The binder covered a largely hydrophobic surface of a diguanylate cyclase from Alteromonas, formed by several strands, their connecting loops and the flanking helices. All structures and outcomes described here came from computational prediction and assessment of the interface, not from measurement.

Target sequence: MTSGYLLLADIDNFKNVNDIYGHQSGDNVLCEVAERLSNNVRHFDILARFGGEEFIIFVPTKSEEAAVLFSQRLIRVIAENSFFISSYNINLKITMSLGAVYVEDINFNFDTAYKLADESLYMAKKQGKNRMCLSQKDLS

Starting binder, a 68-residue minibinder: MKYLVHFRLYNLKPLSREDAKKFFELSLKLLDYIDEGKPDEEIEKLIKKIRKFGRKIGIFVTVKEEDE

The two are predicted to dock like this:
Amino acid sequence: MTSGYLLLADIDNFKNVNDIYGHQSGDNVLCEVAERLSNNVRHFDILARFGGEEFIIFVPTKSEEAAVLFSQRLIRVIAENSFFISSYNINLKITMSLGAVYVEDINFNFDTAYKLADESLYMAKKQGKNRMCLSQKDLS
Amino acid sequence: MKYLVHFRLYNLKPLSREDAKKFFELSLKLLDYIDEGKPDEEIEKLIKKIRKFGRKIGIFVTVKEEDE
Repeated sequence: MTSGYLLLADIDNFKNVNDIYGHQSGDNVLCEVAERLSNNVRHFDILARFGGEEFIIFVPTKSEEAAVLFSQRLIRVIAENSFFISSYNINLKITMSLGAVYVEDINFNFDTAYKLADESLYMAKKQGKNRMCLSQKDLS
Repeated sequence: MKYLVHFRLYNLKPLSREDAKKFFELSLKLLDYIDEGKPDEEIEKLIKKIRKFGRKIGIFVTVKEEDE
């Protein structure tokens, strides 16, 4: 029975990127975020874009420490290198926040797991963004 | 472990909630089949279903049998 962590990631202040630099620039940022995340997930990790600027990731591990370190690596990968906005010839610093929840059974209710991860994501943003929060409620 | 599964974004389009839910459910089912050691025929059938669905929504799945 596959267990692991459902991660919900969201680009911080993405509305500002669109408002200031236009939707073409925002789309280019999303593509680069997706590419950086894709290059940093492992075999059996699942990565998908969900909604406008959210990404959903599943990491099949029972280790909370491993999931936290992995989440922090993803956050760092986005933050550590700027994003080039060619139409304005500038480099932007962009960060990402992440909420995580442990799920013990892959047939779990996806909507419930998503809500818990989303609540943790909200906490990460409320605490200052550019970070992750782990749900205190596990799904089993 | 006999299979290596690699999910990779093929075309960066936002998924609808329904499509994302279906993709995750199918992908997680595949991981469970592999972990449980389901017959290869069942695993390969599910892989084909995931690949077909993924192509429709712009995601593709790379799966290969692990050497040795």

At the start, the binder's first strand ran along target H43 to L47, with binder V5 hydrogen-bonded to target F44 through the backbone. The following loop reached target C31 and R49, and the first helix laid binder F24, L28 and L31 across target residues including F44, I46 and F58. All mutations below were in the binder.

The F7Y variant was predicted to be a much stronger binder than the starting design. Tyrosine rested on target I46, as phenylalanine had, and its hydroxyl had no evident partner. Nearby, binder H6 left target H43 to hydrogen-bond with the backbone of target V41, and binder R8 reached target S38. The gain may therefore have come from a better-seated strand. F7Y became the running best.

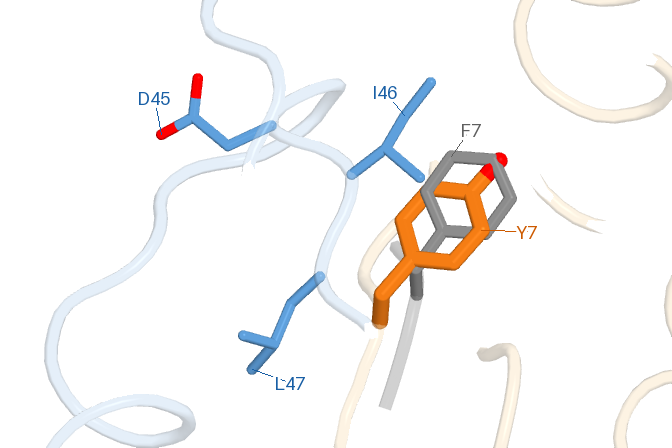
F7Y beside target D45, I46 and L47, with the old side chain in gray, the new one in orange and target residues in blue. The close-ups each come from a single predicted structure, whose polar contacts are dashed; the text goes by what most predictions agree on, which may be fewer bonds.

Carrying L12Y/K13W/K21R/E36Q, the binder was expected to bind far worse than the running best. In the loop, Y12 kept target C31, exchanged target L30 for A34 and met target R49 through a backbone hydrogen bond, while W13 remained peripheral. In the helix, R21 kept the salt bridge to target D111 but left target F110, and Q36 made no lasting contact. Binder R17 also lost its polar links to target E54, Y114 and the F50 backbone. No single mutation could be blamed.

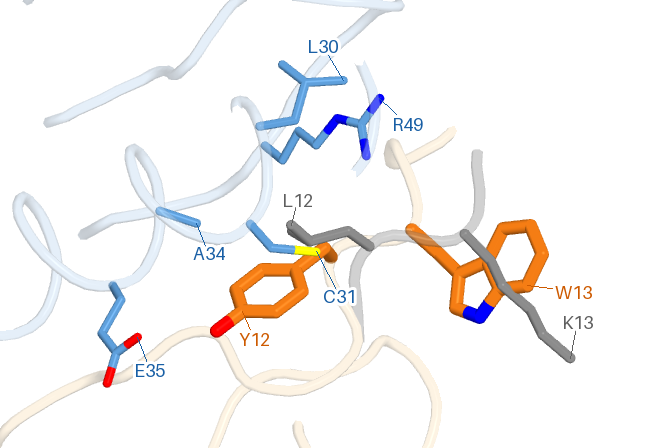
L12Y and K13W near target L30, C31, A34, E35 and R49.

There was reason to expect that A20M would weaken binding. Helical A20 lay against target F50, and methionine extended to target I56 and F110 as well. However, binder R17 traded its links to target F50, E54 and Y114 for a salt bridge with target D111. The extra bulk possibly disturbed a close fit.

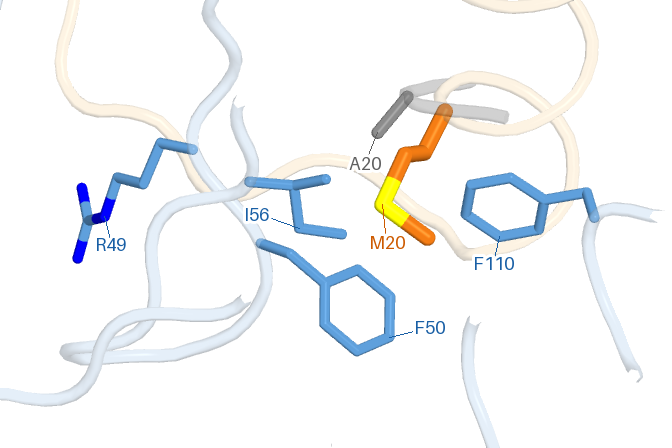
A20M with target R49, F50, I56 and F110.

Against the target, the N11E form performed far worse than the running best in the prediction. Neither side chain at this loop position touched the target consistently, although binder R17 lost its bonds to target E54 and the F50 backbone. An altered loop shape or charge was conceivable, but the contacts did not explain so large a drop.

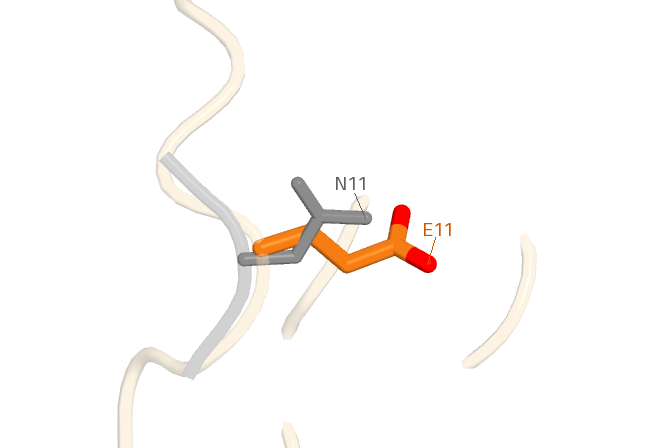
N11E, with no target residue close enough to be drawn.

As a result of L12M/K13A/L28V/L31Q, much predicted affinity was lost. M12 preserved leucine's contacts, and A13 stayed marginal. In the helix, the shorter V28 no longer reached target I46 or F58, and the polar Q31 lost target T2 and F58. Thinner coverage of this hydrophobic patch was a plausible cause, though binder R17 again lost its bond to target E54.

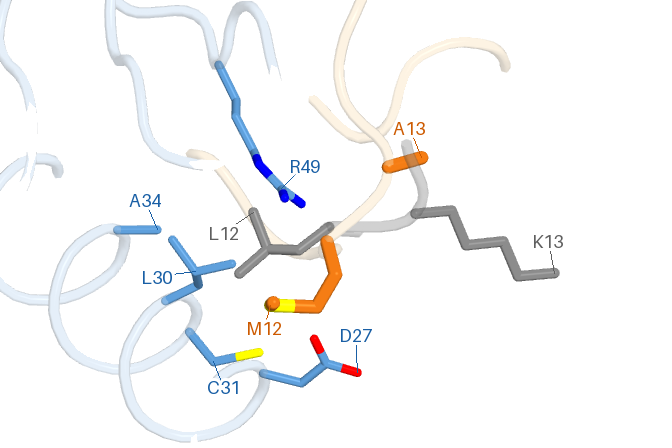
L12M and K13A near target D27, L30, C31, A34 and R49.

For the L4Y/L15H/R17K variant, the computed affinity improved. Y4 lay on target H43 and F44, like the leucine before it. In the loop, H15 replaced a nonpolar contact with target R49 by a hydrogen bond to its backbone. K17 rested on target F50 and G51 without arginine's polar links, so those were not indispensable. The individual contributions were unresolved, and the set was carried forward as the running best.

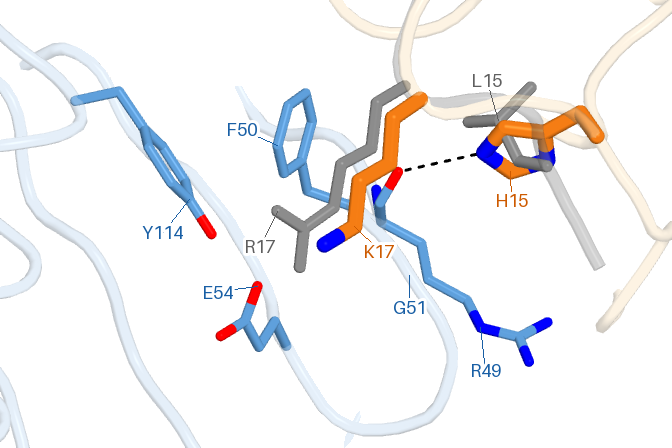
R17K and L15H with target R49, F50, G51, E54 and Y114.

The F23Y variant was modelled as a much weaker binder than the running best. Helical F23 only grazed target L47 and A48, and tyrosine held no steady contact. Binder V5 and H6 also lost contacts with target F44 and V41, respectively. The hydroxyl may have upset packing within the binder and shifted its strand.

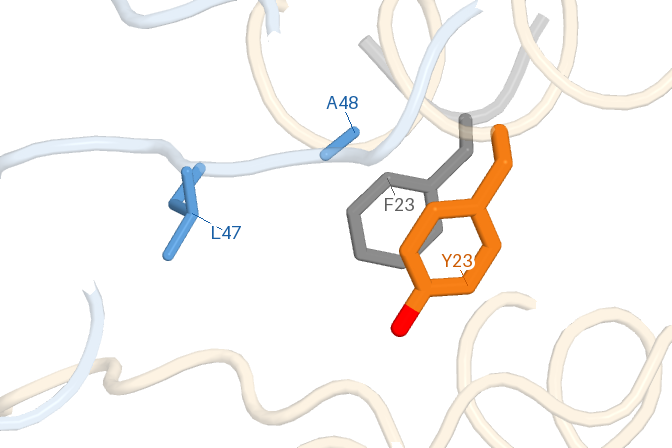
F23Y beside target L47 and A48.

With L31F, the binder was predicted to bind worse than the running best. Phenylalanine retained leucine's contacts with target T2, F44, I46 and F58 and added target P60 and I106. Wider contact thus brought no benefit, perhaps because the rigid ring fitted this patch less well.

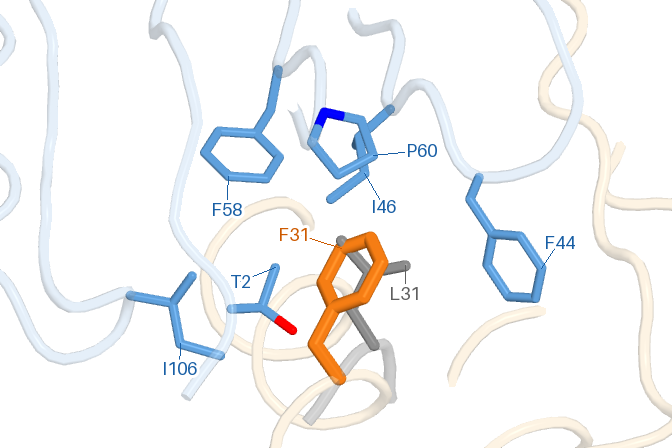
L31F among target T2, F44, I46, F58, P60 and I106.

Y7W/R8I/A20G/I59K was expected to make binding much weaker, and the complex could not be modelled reliably. Previously, binder Y7 had covered target I46 and L47, R8 had hydrogen-bonded to target N39, A20 had met target F50, and I59, in the second strand, had touched target A48. Losing that hydrogen bond, loosening the helix with glycine or placing a charge at a nonpolar site could each have contributed.

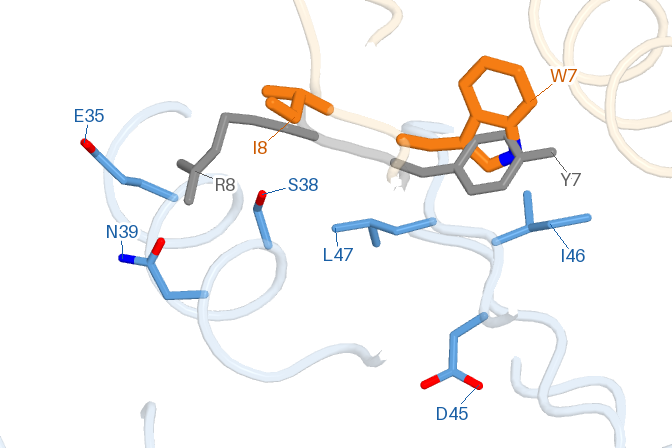
Y7W and R8I near target E35, S38, N39, D45, I46 and L47.

The K13Q form performed on a par with the running best in the prediction. Both side chains only brushed target R49, suggesting that the charge at this loop position mattered little. The mutation was not retained.

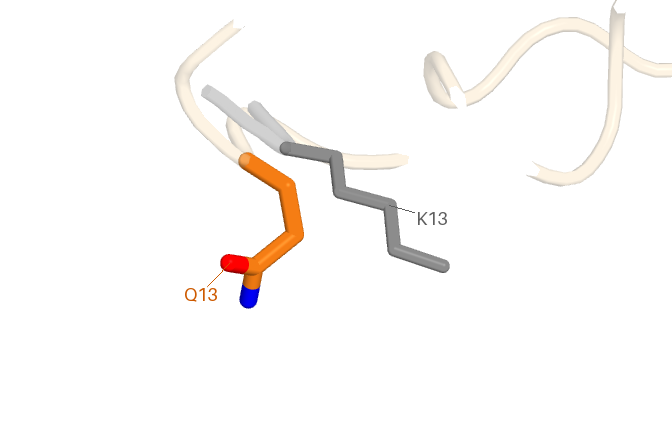
K13Q, with no target residue near enough to be shown.

Through Y4W/R8P/L9N/L31I, predicted affinity was largely lost, and no dependable binding arrangement emerged. Binder L9 had nestled among target A34, L47, A48 and F55, a nonpolar site ill suited to asparagine. Proline at position 8 removed the donor to target N39 and could have distorted the strand. The changes at binder Y4 and L31, both formerly against target F44, could not be assessed separately.

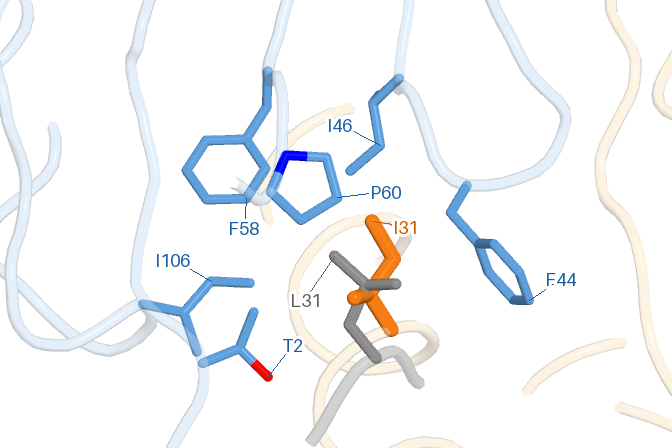
L31I with target T2, F44, I46, F58, P60 and I106.

For H15L/K17R/L31F, the computed affinity declined steeply, and the binder's placement was uncertain. Leucine could not supply H15's hydrogen bond to the backbone of target R49, arginine returned to the position facing target F50, and L31F had already been unfavorable alone. The extent of the loss remained unexplained.

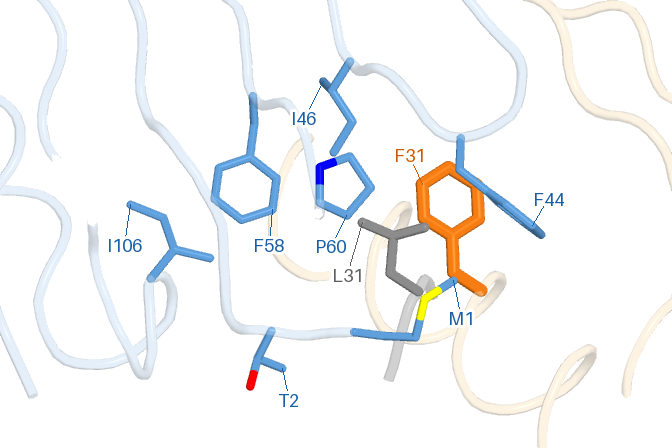
L31F near target M1, T2, F44, I46, F58, P60 and I106.

The L12V variant was about equal to the running best in predicted binding. Valine gave up packing against target D27 and R49 but kept target L30, C31 and the backbone hydrogen bond to R49, to which binder K13 now also bonded. A smaller nonpolar side chain apparently sufficed. The running best was unchanged.

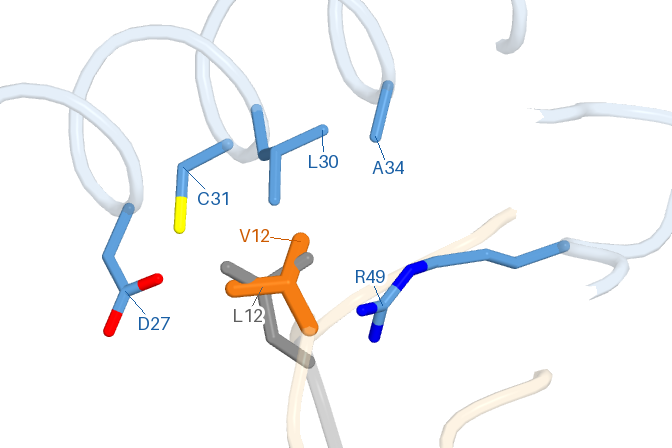
L12V with target D27, L30, C31, A34 and R49.

Carrying L9I/L12V/K17R/D40E, the binder was expected to bind better than the running best. I9 occupied leucine's site among target A34, L47, A48 and F55, and V12 lay on target L30, C31 and R49. R17 regained the salt bridge to target E54 and hydrogen bonds to target Y114 and the F50 backbone. Position 40, in the second helix, remained away from the interface. Since L12V alone had been neutral, arginine's network or isoleucine's strand preference may have helped, but neither was isolated. This mutant became the running best.

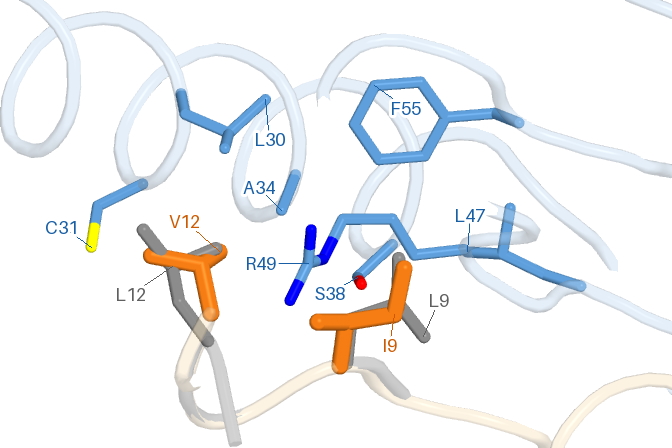
L9I and L12V among target L30, C31, A34, S38, L47, R49 and F55.

There was reason to expect that V5F/I9V/R17W/F24Y would greatly weaken binding, and no trustworthy complex was obtained. Binder F24 had been surrounded by target L6, I46, I56, I57, F58 and F110, where a hydroxyl would probably be costly to bury. Tryptophan at position 17 could not form the salt bridge to target E54, while the strand gained bulk beside target F44 and lost some beside target F55. These effects were inseparable.

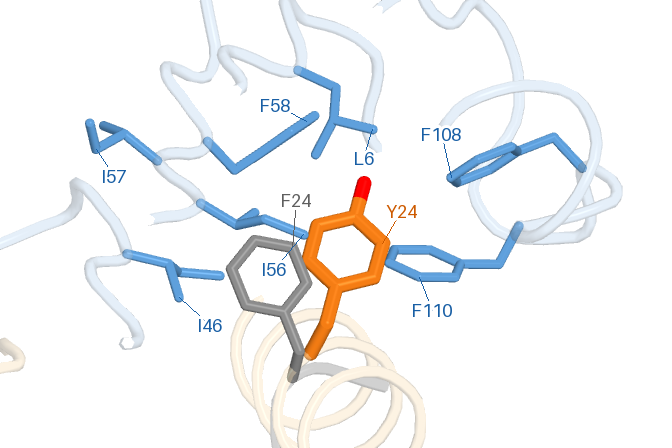
F24Y with target L6, I46, I56, I57, F58, F108 and F110.

Against the target, the modelled Y3W/H6S/F24M form performed about as well as the running best. Position 3 still only skimmed target F44. S6 hydrogen-bonded to target H43 in place of histidine's bonds to the backbone of target S38 and V41. M24 kept target I46, I56 and F110 and added A48, but lost L6, I57 and F58. A flexible nonpolar side chain thus seemed tolerable in this combination, which was not retained.

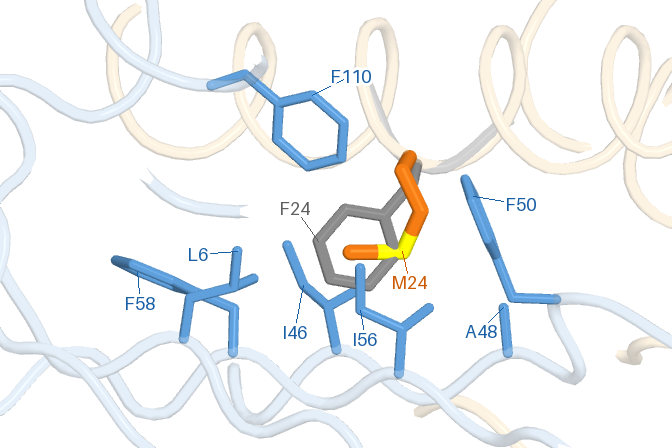
F24M among target L6, I46, A48, F50, I56, F58 and F110.

As a result of D32N, predicted affinity was neither gained nor lost. Helical D32 had touched target M1 and hydrogen-bonded to target T2 and N107, whereas asparagine simply rested on target I106. Those bonds at the rim may have contributed little, or been offset by new packing such as binder L28 on target F108. D32 was kept.

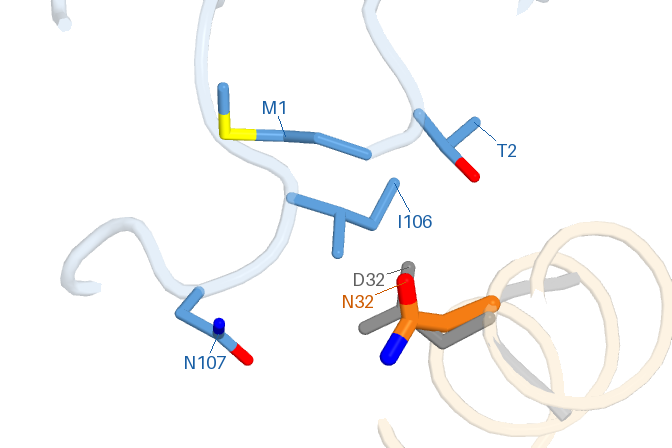
D32N near target M1, T2, I106 and N107.

For the R8K/V12G/R17S/E36H variant, the expected affinity fell sharply. K8 lost the hydrogen bond to target N39. G12 kept its backbone bond to target R49 but had no side chain to cover target L30 and C31. S17 touched target F50 without arginine's polar links, and H36 moved closer onto target M1. The combined loss of anchors was a likely explanation.

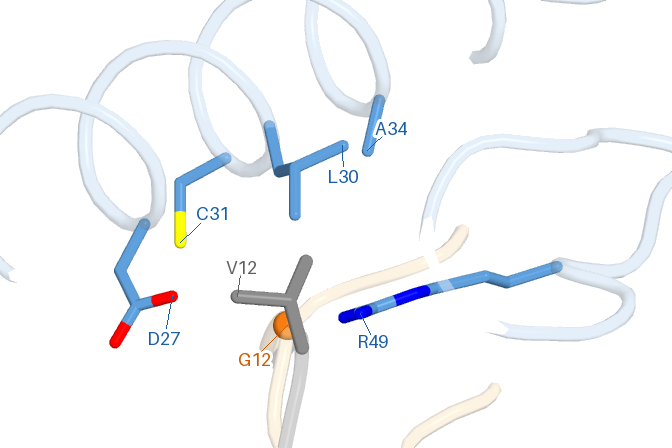
V12G with target D27, L30, C31, A34 and R49.

The best design overall was the one produced by L9I/L12V/K17R/D40E. It differed from the start by L4Y/F7Y/L9I/L12V/L15H/D40E, with R17 restored, and was predicted to bind far better, through a confidently modelled interface.

Final binder: MKYYVHYRIYNVKPHSREDAKKFFELSLKLLDYIDEGKPEEEIEKLIKKIRKFGRKIGIFVTVKEEDE

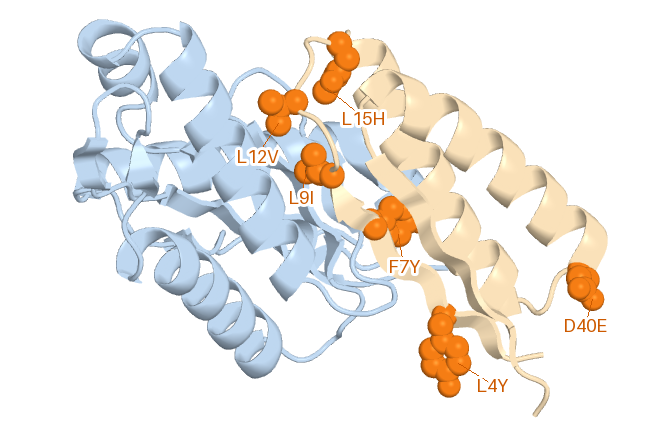
The whole final complex, with the target in pale blue, the binder in pale orange and side chains differing from the start as orange spheres.

Overall, the predictions favored a binder that covered the target's hydrophobic surface with well-fitted nonpolar side chains: phenylalanine or possibly methionine at binder position 24 near target I56 and F110, leucines at 28 and 31 over target I46 and F58, isoleucine or leucine at 9 near target F55, and valine or leucine at 12 on target L30 and C31. Along the strand they favored tyrosine at 7, the only mutation shown to help alone, with V5 paired to target F44 and R8 bonded to target N39. Around target R49 and F50, the preferred design used histidine at 15, a small alanine at 20 and arginine at 17 reaching target E54 and Y114, although lysine also served there. Positions 13 and 32 accepted neutral amides. The predictions argued against methionine at 20, phenylalanine at 31, tyrosine at 23 and glutamate at 11, and, less certainly because other mutations accompanied them, against polar groups at 9, 24 or 31, proline in the strand and glycine at 12 or 20.